Nanobody substitutions against a 4Fe4S-binding SPASM domain-containing protein

The target was a 4Fe4S-binding SPASM domain-containing protein from Flavobacteriales.

Target sequence: MHTADENIKINYGSIEIVKIKDELKIPVSCGTVKLENMNSSRAFYNESTHCNSCLHKKISIDAEGNIRNCPSMPQSFGNIKDTTLEKALNHKDFKKYWNLTKDKIEVCKDCEFRYICTDCRAYTEKTHENEFGLDTSKPLKCGYSPYTGEWEEWSTNPLKQKAIKYYRMQELVKKN

Starting nanobody, numbered sequentially along the chain: EVQLVESGGGLVQAGGSLRLSCVASGISEMSLQFAWYRQPPGNERDWVATIFGELTLYADSVKGRFTVSRDNAKNTLYLQMNSLEPEDTATYYCWDLDLEIWGQGTLVTVSS

Modelled complex:
Amino acid sequence: MHTADENIKINYGSIEIVKIKDELKIPVSCGTVKLENMNSSRAFYNESTHCNSCLHKKISIDAEGNIRNCPSMPQSFGNIKDTTLEKALNHKDFKKYWNLTKDKIEVCKDCEFRYICTDCRAYTEKTHENEFGLDTSKPLKCGYSPYTGEWEEWSTNPLKQKAIKYYRMQELVKKN
Amino acid sequence: EVQLVESGGGLVQAGGSLRLSCVASGISEMSLQFAWYRQPPGNERDWVATIFGELTLYADSVKGRFTVSRDNAKNTLYLQMNSLEPEDTATYYCWDLDLEIWGQGTLVTVSS
């Protein structure tokens, strides 16, 4: 998450709108899965059992005014200069990930943390798609295995290197 | 019943400044998205700036010289225009994107 950035957050009803002040690099921390970042609140748990915890009811606006699901996802749904919030929300692709829960995500479906853990659809292992073309891969920046109970550094995992190259993260992960 | 009324236009010399106002009447709550457009004599309306809540976006031709802002308590949208140039001469309109209504416009003339 871009927690230290100068992004602007506002709420419009139940929808959170995030304006990106500057182009955001792919920070190593964005989309990172860590135990200290788990959210065990009742509200988050209830949402996560039915909805995608990262994308549900969220809109991002980049520095040029383009409306997106999240700052790191490339599809634009229009520009704020001539597209209303309602029109963007009614785009057929806007909500396609909103209801994709971790029960449908590889590895995460077997994870004891799946309902208290954020699901990043912007950065994934790029290994699986469902029949509707949605990416159901494990989050790229998760080094946890529910099968062993062990945490490993995700950025050095040989099995993730193709995805790291796909997202152009090679230099960024070396710095950390 | 909802109306937008622009004001603040007039004649100004190049390099000068003007502040335009757009007052929304007949509403209980100000819309989320507004824009300023301008129509130079004999030309089409051109987009100038948009405000989305507190977020702003500007046309390249006015970036750095114009500032859009809003005062929700007064149901008023503002356009501060600095370093005016003769090519800024136009009738300026505010537009409520949510309600899809235009104001009647205010004329700005910049003399060299």
């Amino acid at each position: 998450m871009h927690t230290a950035d100068e992004n602007i957050k506002i709420n419009y009803g139940s929808i959170e709108i995030v304006k990106i002040k500057d182009e955001l690099k792919i920070p190593v921390s964005c989309g990172t899965v860590k135990l200290e970042n788990m959210n065990s609140s009742r509200a988050f748990y209830n949402e996560s059992t039915h909805c995608n915890s990262c994308l549900h009811k969220k809109i991002s606006i980049d520095a040029e005014g383009n409306i997106r699901n999240c700052p790191s996802m490339p599809q634009s749904f229009g520009n704020i200069k001539d597209t209303t919030l309602e029109k963007a929300l009614n785009h057929k692709d806007f909500k396609k990930y909103w209801n994709l829960t971790k029960d449908k995500i590889e590895v995460c479906k077997d994870c004891e943390f799946r309902y208290i853990c954020t699901d990043c659809r912007a950065y994934t292992e790029k290994t699986h798609e469902n029949e509707f073309g949605l990416d159901t891969s494990k989050p790229l920046k998760c080094g946890y295995s529910p099968y062993t109970g062990e945490w490993e550094e995700w950025s050095t995992n040989p099995l993730k290197q193709k995805a790291i190259k796909y997202y152009r993260m090679q230099e960024l992960v070396k710095k950390n | 019943e909802v109306q937008l009324v622009e004001s603040g236009g007039g004649l100004v010399q190049a390099g000068g400044s003007l502040r335009l106002s757009c007052v929304a009447s007949g509403i209980s709550e100000m819309s989320l998205q507004f824009a300023w457009y301008r129509q130079p004599p004999g030309n089409e309306r051109d987009w100038v700036a948009t405000i989305f809540g507190e977020l702003t976006l500007y046309a390249d031709s006015v970036k750095g010289r114009f500032t859009v802002s809003r005062d929700n308590a007064k149901n008023t949208l503002y356009l501060q225009m600095n370093s005016l140039e003769p090519e800024d001469t136009a009738t300026y309109y505010c537009w409520d994107l949510d309600l899809e209504i235009w104001g009647q416009g205010t004329l700005v003339t910049v003399s060299s």

All structures and changes in binding described here were computed, and none was measured.

The first mutant, L32D, replaced a CDR1 leucine that lay against the target's Tyr12 and Leu85. Once the substitution was made, the predicted interaction was strengthened, and this mutant became the template, the design on which further changes were made. Asp32 gave up Leu85 but hydrogen-bonded to Tyr12, which may have helped. The binder's Phe52 also gained Tyr12 and lost target Ile61 and Ile80.

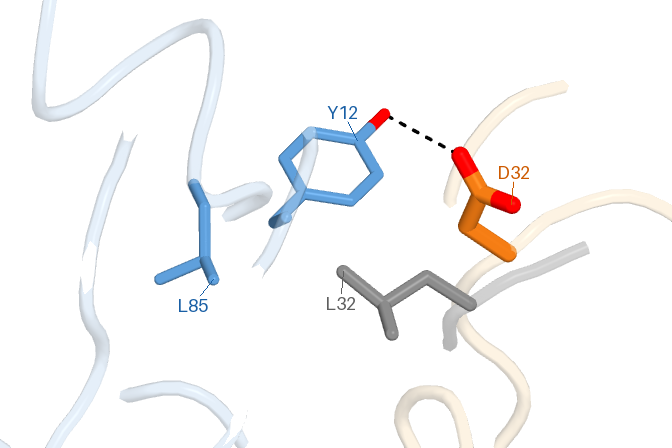
L32D beside target Tyr12 and Leu85, with the old side chain gray, the new one orange and target residues blue. Here and below, any dashes link polar atoms that lie close in one sampled model; some don't hold up in repeat predictions, and the text doesn't count them.

T50A/L57N changed two CDR2 residues: Thr50 touched target Ile80 and Lys81, and Leu57 touched Glu64 and Gly65. Applied to the template, the pair was predicted to disfavor binding strongly and was dropped. No reliable bound structure emerged. Both substitutions removed nonpolar surface, a plausible cause, but their effects could not be separated.

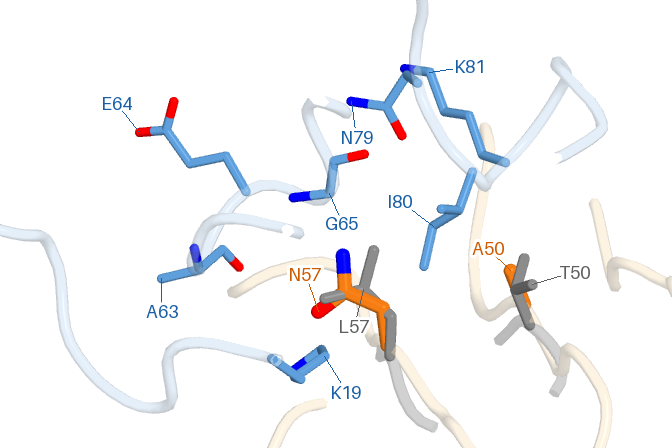
T50A/L57N near target Glu64, Gly65, Ile80 and Lys81.

F52L removed a CDR2 ring that rested on target Ile10, Tyr12, Ile17 and Leu85. Predicted affinity came out about flat, and the template stayed as it was. Leu52 reached only Leu85, and the binder's Gln33 lost its hydrogen bond to that residue's backbone. The ring's wider contacts apparently added little net benefit.

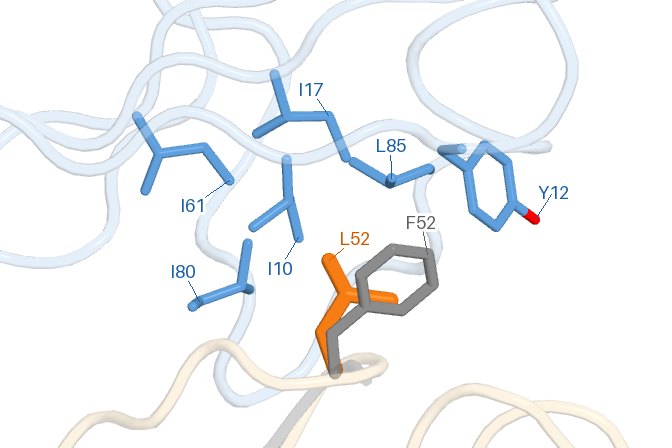
F52L among target Ile10, Tyr12, Ile17 and Leu85.

G53L/E100D altered Gly53 in CDR2, which had no consistent target contact, and Glu100 in CDR3, which formed a salt bridge with target Lys87. This mutant was expected to bind more tightly than the template and replaced it. Leu53 settled against target Ile10 and Tyr12, while Asp100 made no lasting contact. Elsewhere in the binder, Glu54 gained target Ile10, Trp95 gained Asp82, and Gln33 lost its bond to the Leu85 backbone. New hydrophobic packing may have outweighed the lost salt bridge, though neither substitution was tried alone.

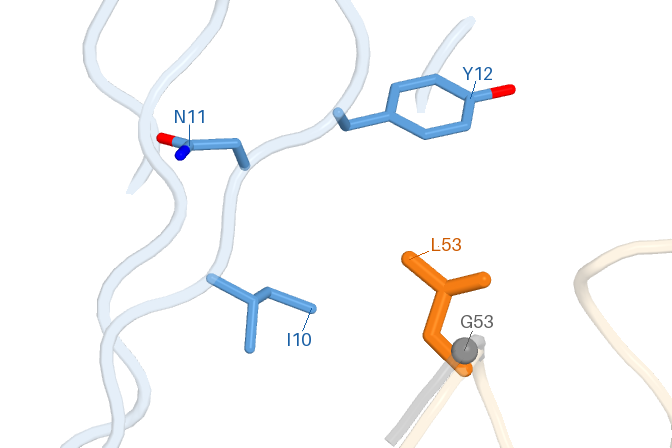
G53L beside target Ile10, Asn11 and Tyr12.

F52L was then made on this template, where the binder's Phe52 touched target Tyr12, Ile17 and Leu85. With leucine in place, the modelled interaction was strengthened, and the substitution was carried forward. Leu52 again touched only Leu85, but framework Tyr37 gained a hydrogen bond to the target's Lys81 backbone, and binder Thr50 picked up Ile80. With Leu53 now next door, a smaller residue at 52 may have let the binder seat better, which would explain why the same substitution had been neutral before.

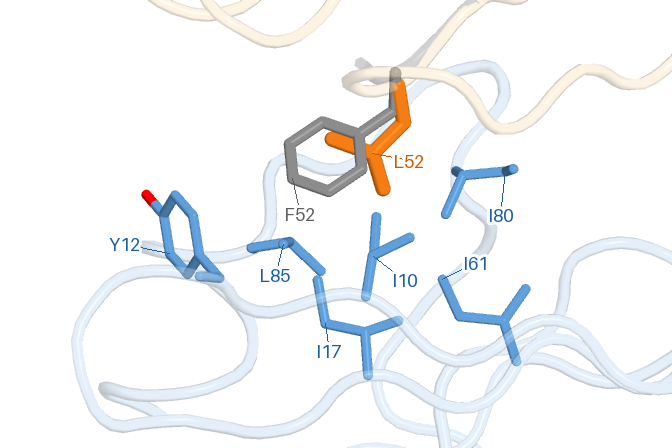
F52L in the Leu53 template, with target Tyr12, Ile17, Ile80 and Leu85.

E54W put a large aromatic in place of a CDR2 glutamate that leaned on target Ile10. On the template, it was computed to disfavor binding and was not kept. Trp54 still touched only Ile10, although binder Asp32 regained a hydrogen bond to target Tyr12. The ring found no further partner and perhaps sat exposed, where a charged side chain is more comfortable.

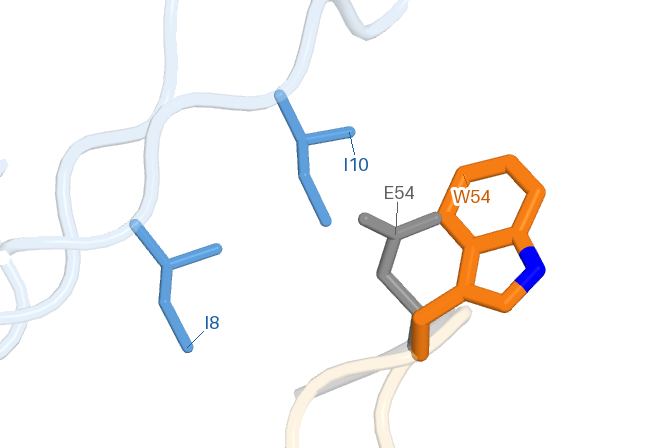
E54W near target Ile8 and Ile10.

D32V returned to CDR1, where Asp32 by now only grazed target Tyr12. The affinity prediction was essentially level, so aspartate stayed. Val32 packed against Tyr12 to no evident advantage. This suggested that the earlier gain from L32D may have owed as much to removing leucine as to adding a hydrogen bond.

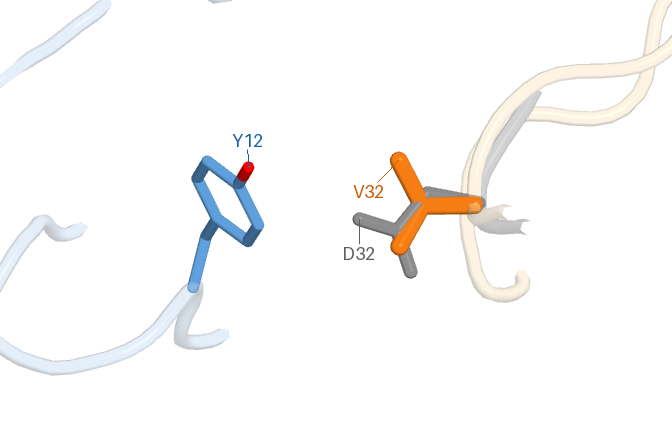
D32V next to target Tyr12.

T50L enlarged the CDR2 threonine lying against target Ile80 and Lys81. The mutant was expected to bind far more weakly than the template and was discarded. It could not be placed on the target with confidence. Leucine may have been too bulky here, and since the double mutant containing Ala50 also fared badly, threonine's particular size or its hydroxyl may matter.

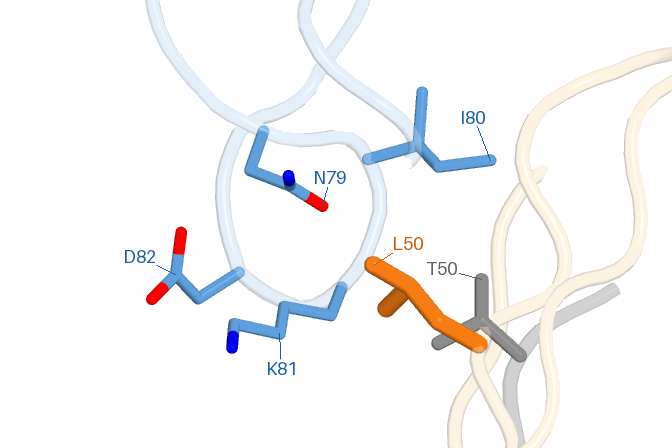
T50L laid onto the template's pose, with target Asn79, Ile80, Lys81 and Asp82.

L97R introduced a positive charge at a CDR3 leucine that touched target Asp82. Once it was made, the predicted interaction was severely undermined, and leucine was retained. Arg97 kept the contact and hydrogen-bonded to the Asp82 backbone, but it came close to target Lys87, and the binder's Trp95 lost its hold on Asp82. Charge repulsion and lost packing probably cost more than the new bond returned.

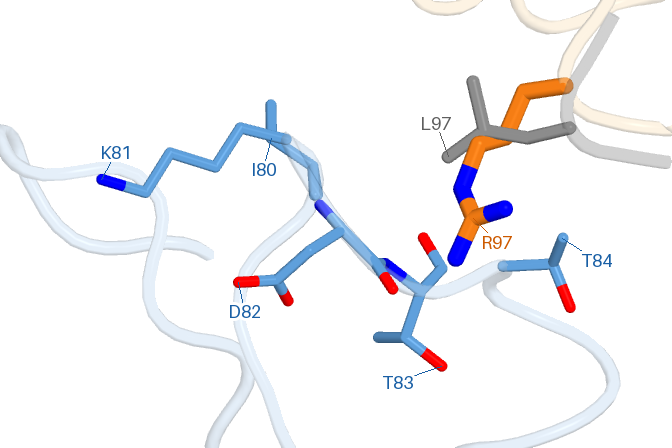
L97R beside the target stretch from Ile80 to Thr84.

Q33E changed the CDR1 glutamine that hydrogen-bonded to the backbone of target Ile80 and Thr83. Applied to the template, it heavily disfavored predicted binding and was rejected. No trustworthy arrangement of the complex was found. Glutamate has nearly the same shape but cannot donate hydrogen bonds to backbone carbonyls, so trading the amide for a charge was the likely cause.

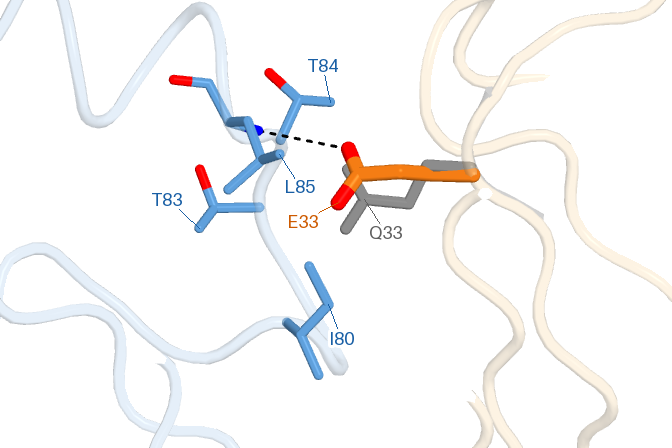
Q33E with target Ile80, Thr83, Thr84 and Leu85.

L53A/L55Q replaced two CDR2 leucines, Leu53 on target Ile10 and Leu55 on Ile8, Ile10 and Lys19. Predicted affinity went sharply down, and the template was unchanged. The binder's position on the target became uncertain. Shortening one leucine and making the other polar presumably uncovered the hydrophobic strand surface, though either substitution could have dominated.

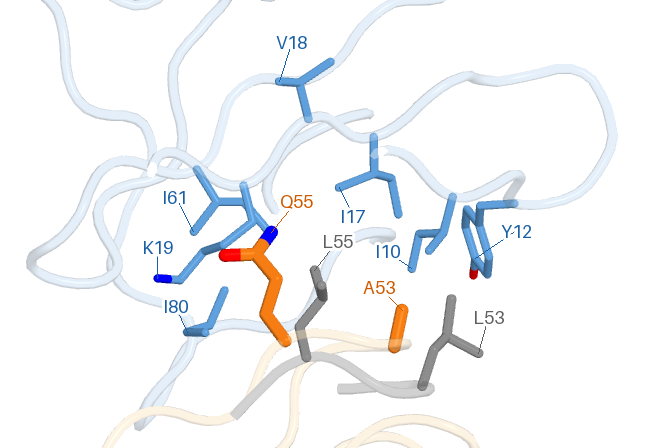
L53A/L55Q laid onto the template's pose, near target Ile10, Tyr12, Ile17 and Lys19.

L57F placed a ring at the CDR2 leucine touching target Glu64, Gly65 and Ile80. This mutant was expected to bind about as tightly as the template and was not adopted. Phe57 kept Gly65 and Ile80 and exchanged Glu64 for Lys19 and Ile61. Binder Thr56 gained a backbone hydrogen bond to target Lys19, while Thr50 lost target Lys81. The gains and losses seemed to cancel.

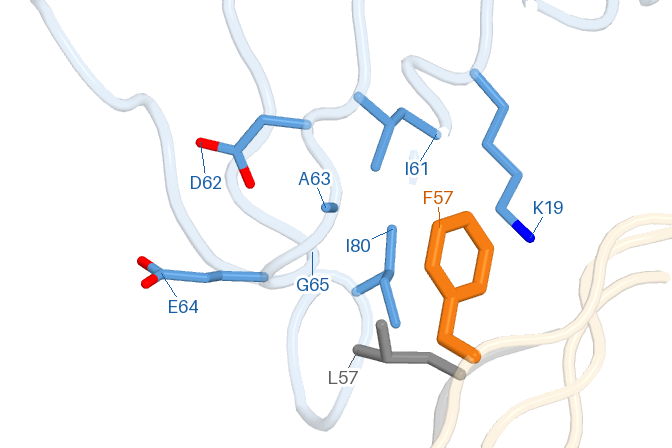
L57F among target Lys19, Ile61, Glu64, Gly65 and Ile80.

Q33T shortened the binder side chain that bonded to the backbone of target Ile80 and Thr83. With threonine there, the computed interaction was greatly weakened, and glutamine stayed. The binder took up a different pose, in which Thr33 merely brushed target Ile8, Ile10 and Lys19. Threonine can donate a hydrogen bond but probably lacked the reach to replace glutamine.

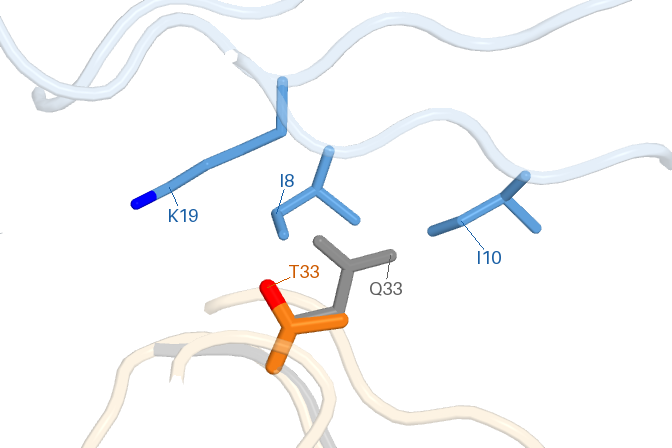
Q33T with the template laid onto the new pose, near target Ile8, Ile10 and Lys19.

Q33W put a much larger residue at the same contact with the target's Ile80 and Thr83 backbone. On the template, it was predicted to disfavor binding strongly and was set aside. No convincing complex was obtained. The rigid indole likely could not fit or reproduce the amide's bonding geometry.

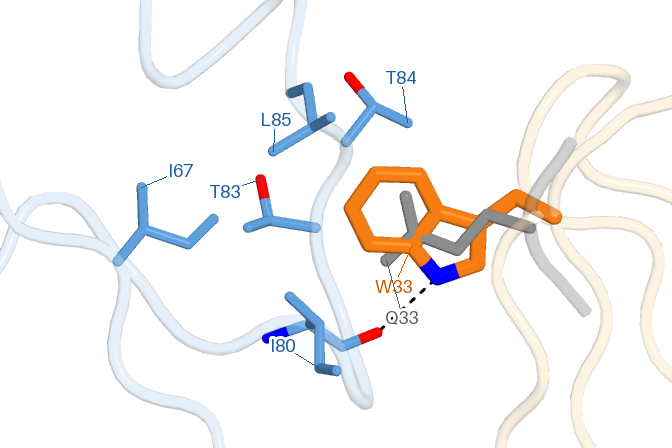
Q33W with target Ile67, Ile80, Thr83 and Leu85.

D98V removed the charge from a CDR3 aspartate that only skimmed target Thr84. Predicted affinity was about flat, and the template was retained. Val98 was just as marginal a contact, although binder Leu52 gained target Ile80. The position probably lay too far toward the rim to matter much.

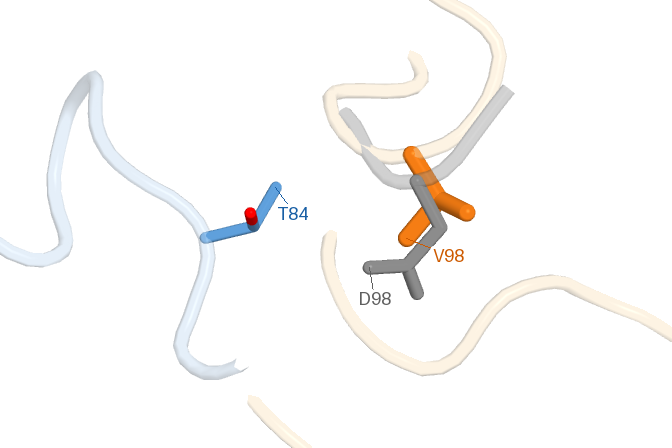
D98V beside target Thr84.

The best design overall carried L32D/F52L/G53L/E100D. It was predicted to bind far better than the starting nanobody, with moderate confidence in the modelled interface.

Final sequence: EVQLVESGGGLVQAGGSLRLSCVASGISEMSDQFAWYRQPPGNERDWVATILLELTLYADSVKGRFTVSRDNAKNTLYLQMNSLEPEDTATYYCWDLDLDIWGQGTLVTVSS

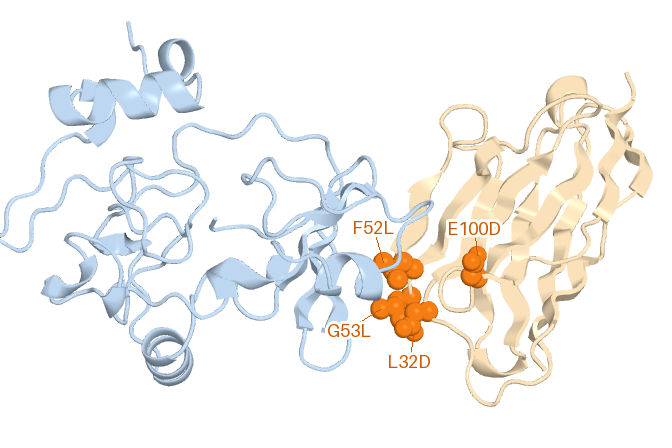
The final complex, with the target pale blue, the binder pale orange and side chains that differ from the start as orange spheres.

Overall, the predictions favored a binder that held two parts of this target. At the target loop from Ile80 to Thr83, they favored Gln33, whose neutral amide reached the backbone, and a compact threonine at 50. The binder's Tyr37 and Trp47 supported these on target Lys81, as did Trp95 and Leu97 on Asp82. On the target strands bearing Ile8, Ile10 and Lys19, they favored hydrophobic CDR2 side chains, with leucines at 53 and 55. Leucine was preferred at 52, against target Leu85, only once G53L/E100D was present, and either leucine or phenylalanine served at 57. Binder positions 32 and 98 accepted aspartate or valine alike.

The predictions argued against a charged, shorter or bulkier residue at binder position 33, leucine at 50, tryptophan at 54, arginine at 97 near target Lys87, and paired substitutions that stripped nonpolar surface from CDR2.